The chagasin domain-containing proteinase inhibitor (family I42) from Chloroflexota presented a site of mixed chemistry. Aliphatic and aromatic side chains, spread over strands and loops beside a short helical segment, lay among acidic residues and polar backbone groups. A binder at such a surface had to cover nonpolar atoms without stripping water from polar groups that it could not pair.

Target sequence: MPGSVWRITSPKANETLDGVLPIVGTADFRPEDVQFYKFELGMPRADNPNEFDWVTLGETRNTPVINGQMEWLYANGLPPGTYILRLILVQWDGNYVGQPYEVAFTIAR

Starting nanobody (VHH) sequence: QVQLQESGGGLVQAGGSLRLSCAASGSIVSKAVTTWYRQAPGKQREWVATMLNERYLIYASSVEGRFTLSRDNAKNTVYLQMNSLKPEDTAVYYCNLVYKGKEYWGQGTQVTVSS

Modelled complex:
Amino acid sequence: MPGSVWRITSPKANETLDGVLPIVGTADFRPEDVQFYKFELGMPRADNPNEFDWVTLGETRNTPVINGQMEWLYANGLPPGTYILRLILVQWDGNYVGQPYEVAFTIAR
Amino acid sequence: QVQLQESGGGLVQAGGSLRLSCAASGSIVSKAVTTWYRQAPGKQREWVATMLNERYLIYASSVEGRFTLSRDNAKNTVYLQMNSLKPEDTAVYYCNLVYKGKEYWGQGTQVTVSS
């Protein structure tokens, strides 16, 4: 979708995380093009850590954000492993705008 | 201010069952991430189970298949159903709830499993 921008600036890729963290970045779009944006957390599968179960994180939102907090990441309840956080813009027809923006992170404790 | 109250602990024989409750004073349980931890005397606190949302429930391997999370949004309460209890499940169990960046803890409830 021309003119749409979406990215996560915090947390950064490949960080080790704990606690409760703000998700910071940009979801800039025209309301006529994008119905909402959402975050999903990719939960590594126990028997195949290269496969993920995707879980909606928080709520859908429809107000653009530029370089600001968009959601909360609750790392304190996650077992050790490698996870993916992704930001998705969803059009009015239900299709995604482009590709999700993804950030991998690790829980060590 | 949200307050959490755990209940349902007690003394039970091995093989028995208990249901722990974690009641919140505000209407936030339906949107919160809820985690149960436990701590036995002289040991570090151990993660037991997490409800990310009603469709994603995660359990420690030591309790998987025996413990079940659920919630009642109308009562603002999360439950931990503990079946097939073992002496090694003996601990103080703590409810942790996170909502909109704020973390809340209960006081803990004692579970004692006799052999």

All structures, and all gains or losses in binding, were computed rather than measured. Residues were numbered sequentially along each chain, not by an antibody convention. Each mutant was made from, and compared with, the best design so far, termed the reference. The first reference was the starting nanobody, which could not be placed on the target with confidence.

## T50S+L52F

The double mutant T50S+L52F was a poorer predicted binder than the reference. Both mutations lay in the binder's second complementarity-determining region (CDR2), where one removed a methyl group and the other replaced a branched aliphatic chain with an aromatic ring. Neither design had a reliable pose, so contacts could not explain the result.

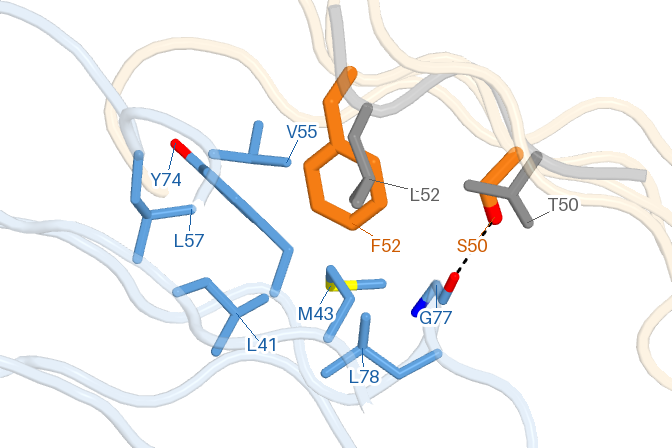
Binder mutations T50S+L52F near target residues including M43, V55, G77 and L78, with old side chains in gray, new ones in orange and target residues in blue. The close-ups each come from a single predicted structure, whose polar contacts are dashed; the description keeps to bonds found in a majority of the models.

## T50P

T50P was predicted to impair binding. Proline removed both the hydroxyl and the backbone NH at this CDR2 position and may have strained the local fold, although no dependable complex was available to support that inference.

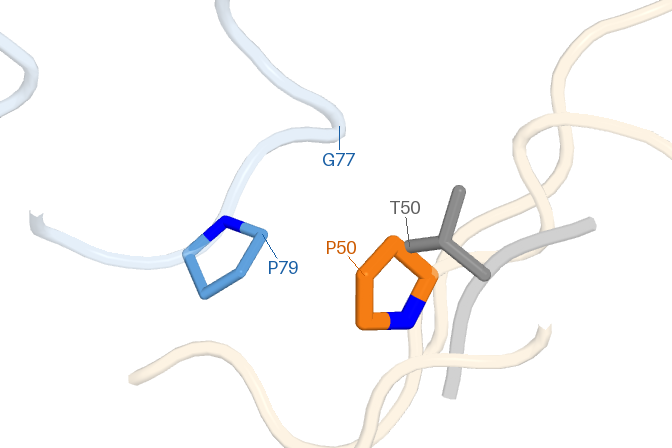
Binder mutation T50P beside target G77 and P79.

## Y56F+G101K

With Y56F+G101K, predicted affinity was lower. The binder lost a phenolic hydroxyl in CDR2 and gained a long cationic side chain in CDR3. Its placement remained uncertain, and the two effects could not be separated.

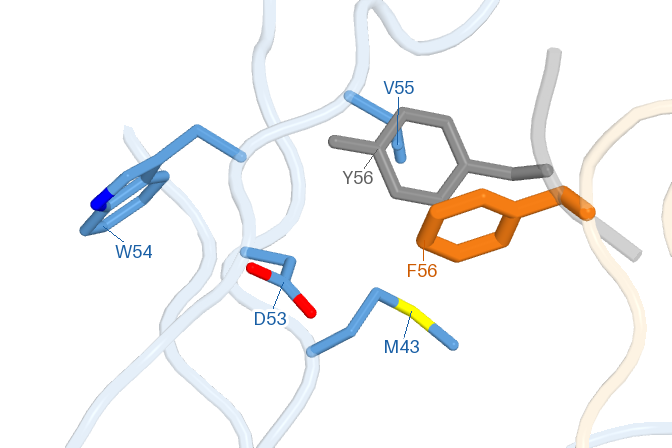
Binder mutation Y56F with target M43, D53, W54 and V55.

## Y56R

Predicted binding was weaker for Y56R. Exchanging an aromatic ring for a flexible, charged chain may have cost CDR2 a packing surface, but neither design gave contacts that could be trusted. The starting nanobody remained the reference.

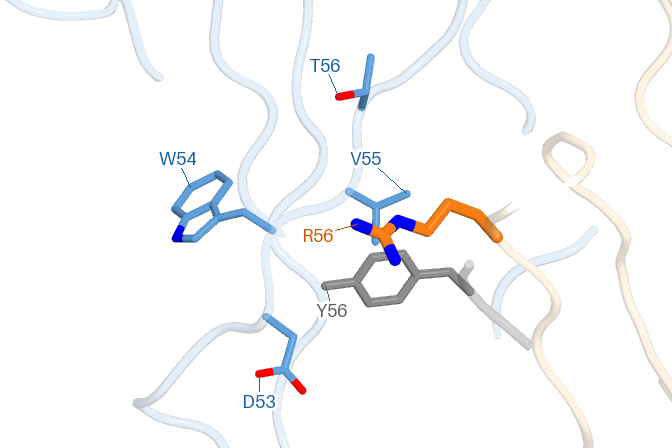
Binder mutation Y56R alongside target D53, W54, V55 and T56.

## L57M+K102V

L57M+K102V was a better predicted binder and became the reference. The nanobody now adopted a well-defined pose, yet neither its M57 in CDR2 nor its V102 in CDR3 touched the target consistently, so direct contacts did not explain the gain. An indirect effect on loop shape was plausible, since valine favors an extended backbone, but neither mutation could be credited alone.

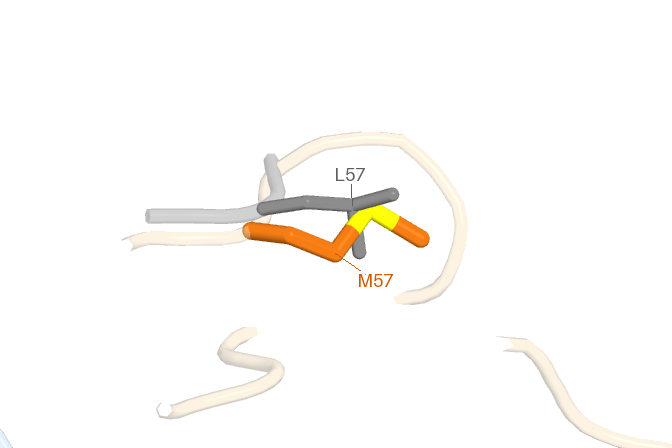
Binder mutation L57M, with no target residue near enough to be drawn.

## L52R+N53D

L52R+N53D was predicted to impair binding severely. In the reference, CDR2 residue L52 rested against target M43 and L78, while its neighbor N53 grazed target V55 and T56. The mutant had no well-defined pose. Placing charged groups at a largely nonpolar patch probably carried a desolvation cost, though either mutation could have dominated.

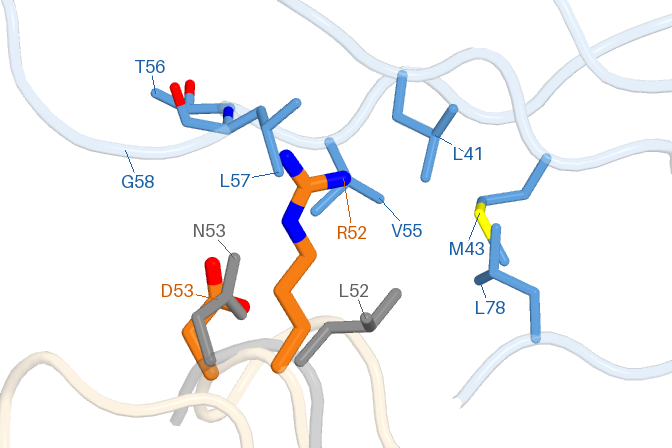
Binder mutations L52R+N53D laid onto the earlier design's pose, near target residues including M43, V55, T56 and L78.

## V33S

Predicted affinity was lower with V33S. The binder's V33, in CDR1, had packed against target Y74, and with serine the complex could no longer be modelled reliably. The smaller, polar side chain presumably covered the aromatic ring less well than the methyl groups of valine.

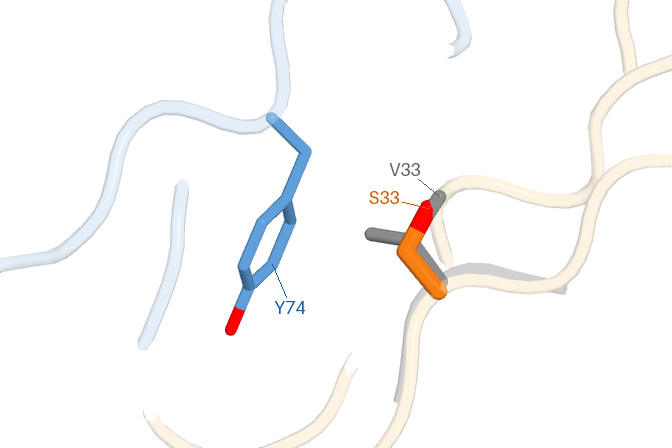
Binder mutation V33S next to target Y74.

## Y56R+N96L

The combination Y56R+N96L gave a poorer predicted binder. Binder Y56 had lain against target M43 and V55, whereas N96 in CDR3 had only brushed target N76. The mutant's position on the target was unresolved. Loss of aromatic packing would fit the earlier result for Y56R alone, but the contribution of N96L remained unknown.

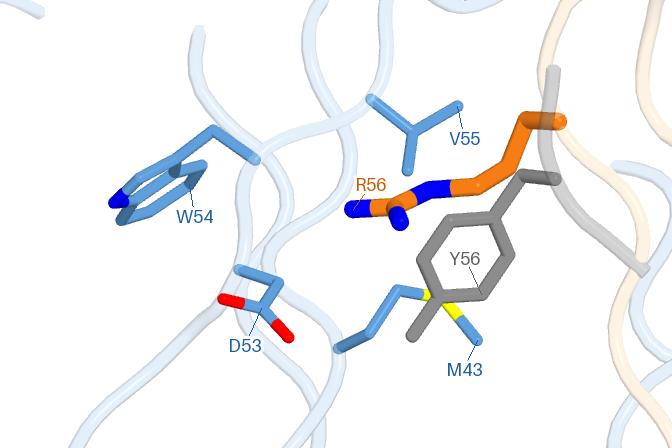
Binder mutation Y56R with target M43, D53, W54 and V55.

## Y56H

For Y56H, predicted binding was much weaker. The pose in which binder Y56 covered target M43 and V55 gave way to an uncertain placement. Histidine retained a flat ring, but a smaller and more polar one, suggesting that these target side chains needed a broad nonpolar face as a partner.

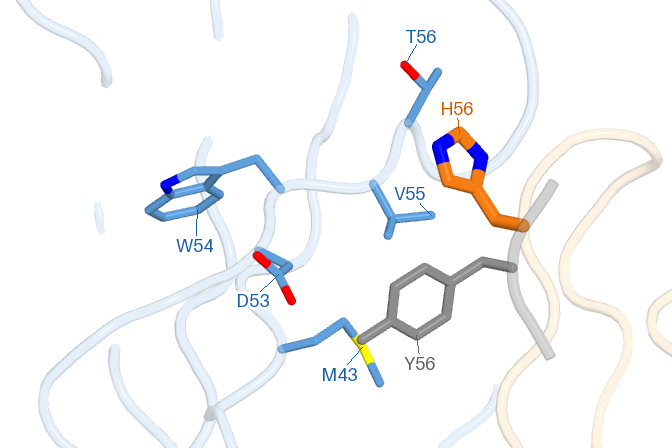
Binder mutation Y56H among target M43, D53, W54, V55 and T56.

## G101M

G101M was a far poorer predicted binder. In CDR3, G101 had made glancing contact with target V20, W72 and Y74, and no reliable pose survived its replacement. Although those neighbors were chemically suited to methionine, the loop may have depended on the close approach or unusual backbone angles that glycine permits.

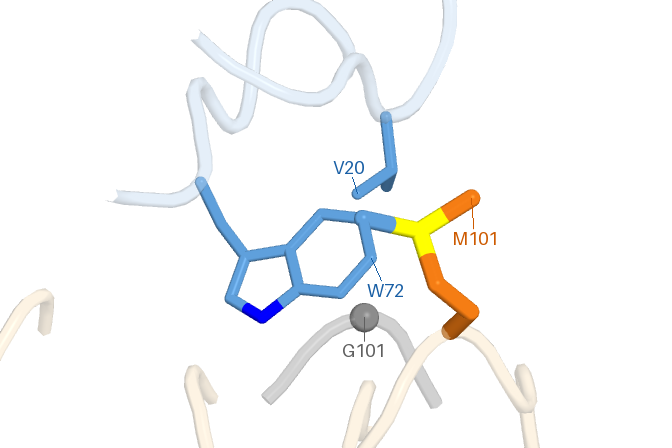
Binder mutation G101M near target V20 and W72.

## R55E+K100R

R55E+K100R was predicted to improve binding, and both mutations were carried forward. Binder position 55, in CDR2, made no persistent target contact before or after. In CDR3, the backbone of K100 had hydrogen-bonded to target Y74. The backbone of R100 bonded instead to target W72, and its side chain formed a salt bridge with target E59 while approaching the like charge of target R61. The new ion pair may have outweighed that repulsion, although a contribution from the charge reversal at position 55 could not be excluded.

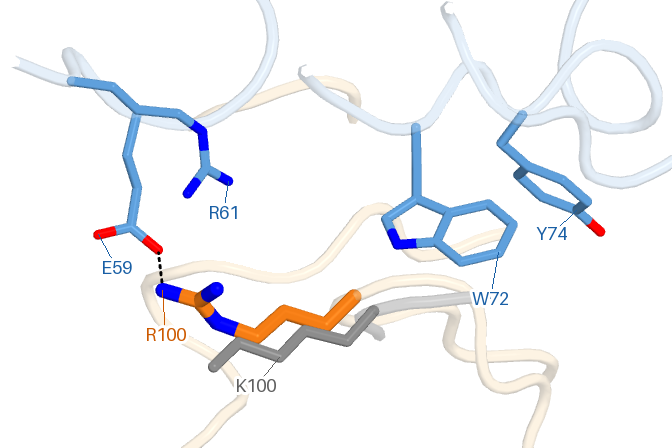
Binder mutation K100R with target E59, R61, W72 and Y74.

## N53G+I58V

Predicted affinity was lower for N53G+I58V. Both mutations shortened CDR2 side chains. Glycine gave up the light contact of N53 with target V55 and T56, and whereas I58 had reached both target M43 and P79, valine met only P79. Thinner coverage of the target was a likely cause, though the share of each mutation was unresolved.

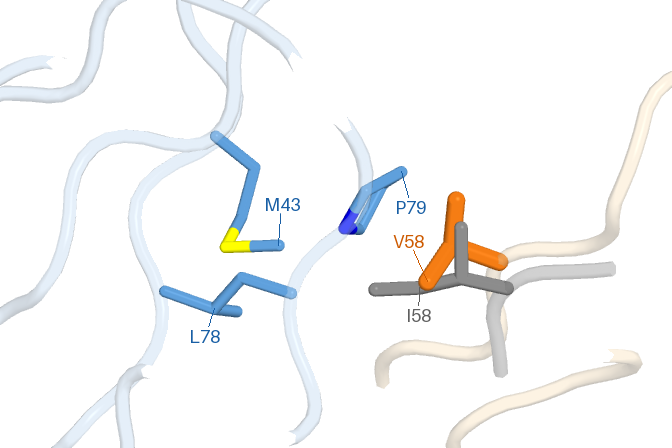
Binder mutation I58V beside target M43, L78 and P79.

## G101L

G101L was predicted to impair binding. Where binder G101 had skimmed target V20 and W72, leucine packed against W72, as the neighboring binder residue R100 now did too. However, the backbone hydrogen bond from R100 to W72 disappeared, along with the packing of binder L52 against target V55. Added bulk in CDR3 thus appeared to gain local contact at the expense of the wider fit.

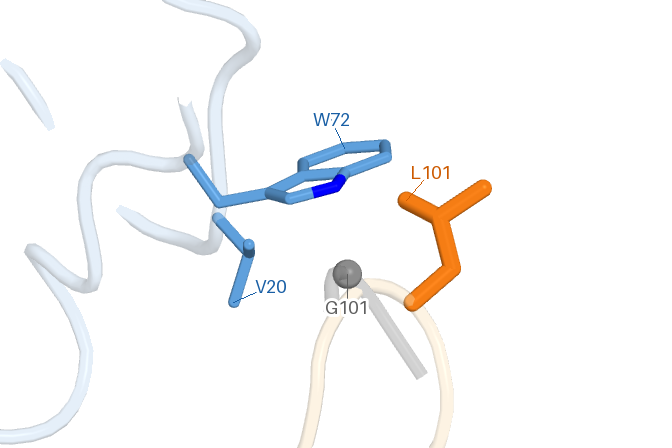
Binder mutation G101L near target V20 and W72.

## V98G

With V98G, predicted binding was much stronger, and this mutant became the reference. The CDR3 valine had packed against target V20 and Y74, whereas glycine scarcely reached Y74. In exchange, the backbones of binder Y99 and G101 gained hydrogen bonds to target Y74, while that of R100 lost its bond to target W72. Removing the side chain probably gave the loop the room or flexibility to settle against Y74, an arrangement apparently worth more than the lost packing.

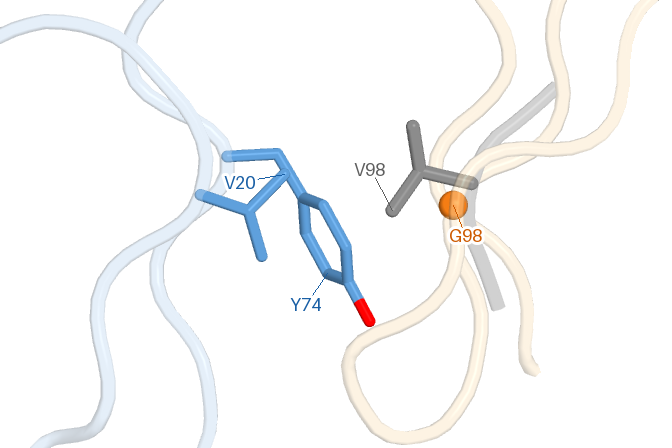
Binder mutation V98G with target V20 and Y74.

## N53S+G101T

N53S+G101T gave a much poorer predicted binder. In the reference, binder N53 hydrogen-bonded to the backbone of target T56, and the backbone of binder G101 bonded to target Y74. The mutant could not be positioned with confidence. Serine may have been too short to replace asparagine, and branched threonine may have distorted CDR3, consistent with the other replacements of G101, but neither effect was isolated.

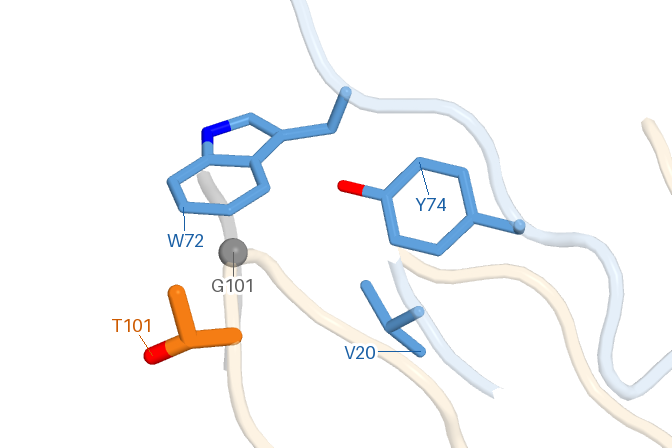
Binder mutation G101T among target V20, W72 and Y74.

## T50R

Predicted affinity was far lower with T50R. Binder T50 had sat against target G77 and hydrogen-bonded to its backbone. Arginine kept the packing but bonded instead to the backbones of target Y74 and N76, and binder E103 gained a hydrogen bond to N76. Meanwhile, binder K31 lost its packing against target E59, and framework residue Y37 lost its bond to the N76 backbone. The long, charged side chain may have displaced a better-fitting network, although the contacts alone did not account for the size of the loss.

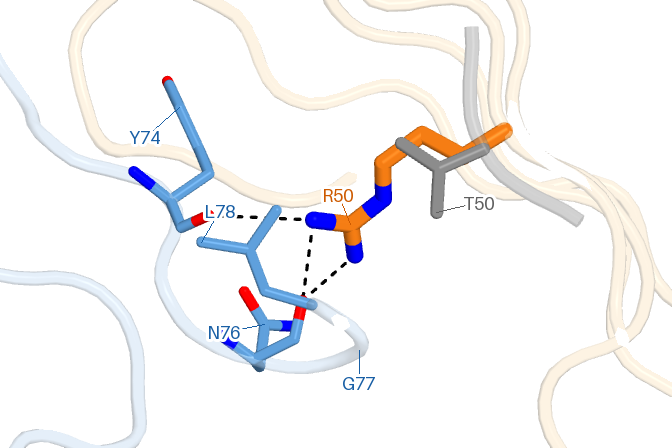
Binder mutation T50R with target Y74, N76, G77 and L78.

## The final design and the demands of the site

The best design overall carried R55E+L57M+V98G+K100R+K102V. It had a confidently modelled interface and was a far better predicted binder than the starting nanobody.

Final sequence: QVQLQESGGGLVQAGGSLRLSCAASGSIVSKAVTTWYRQAPGKQREWVATMLNEEYMIYASSVEGRFTLSRDNAKNTVYLQMNSLKPEDTAVYYCNLGYRGVEYWGQGTQVTVSS

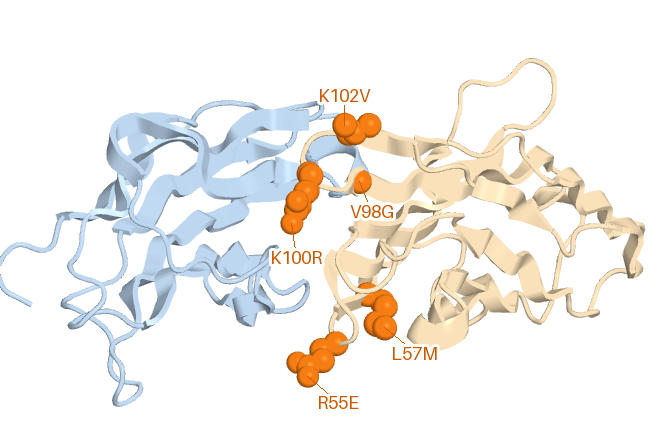
The whole final complex, with the target in pale blue, the binder in pale orange and side chains that differ from the start as orange spheres.

The predictions favored a binder that covered the target's nonpolar patch with substantial hydrophobic side chains. In CDR2, L52 and Y56 lay against target M43 and V55, with Y56 also contacting and hydrogen-bonding to target D53, while I58 spanned target M43 and P79. Framework W47 also covered P79, and V33 in CDR1 supplied an aliphatic partner for target Y74. Around this packing, neutral polar side chains engaged the target's backbone, with binder Y37, T50 and N53 bonding to target N76, G77 and T56, respectively.

In CDR3, the predictions favored backbone contact over added bulk. With glycine at positions 98 and 101, the main chain of binder Y99, R100 and G101 hydrogen-bonded to target Y74, and binder E103 rested against target V20. A cationic partner suited target E59, although in the final model that salt bridge came from binder K31 rather than R100.

The changes to avoid, on these predictions, were a side chain at binder position 101, proline or arginine at 50, serine at 33, and histidine or arginine at 56. Paired mutations also argued, less specifically, against charges at 52 and 53 and shorter side chains at 53 and 58. The favored binder kept its nonpolar CDR1 and CDR2 contacts intact and left CDR3 free to bring its backbone up to target Y74.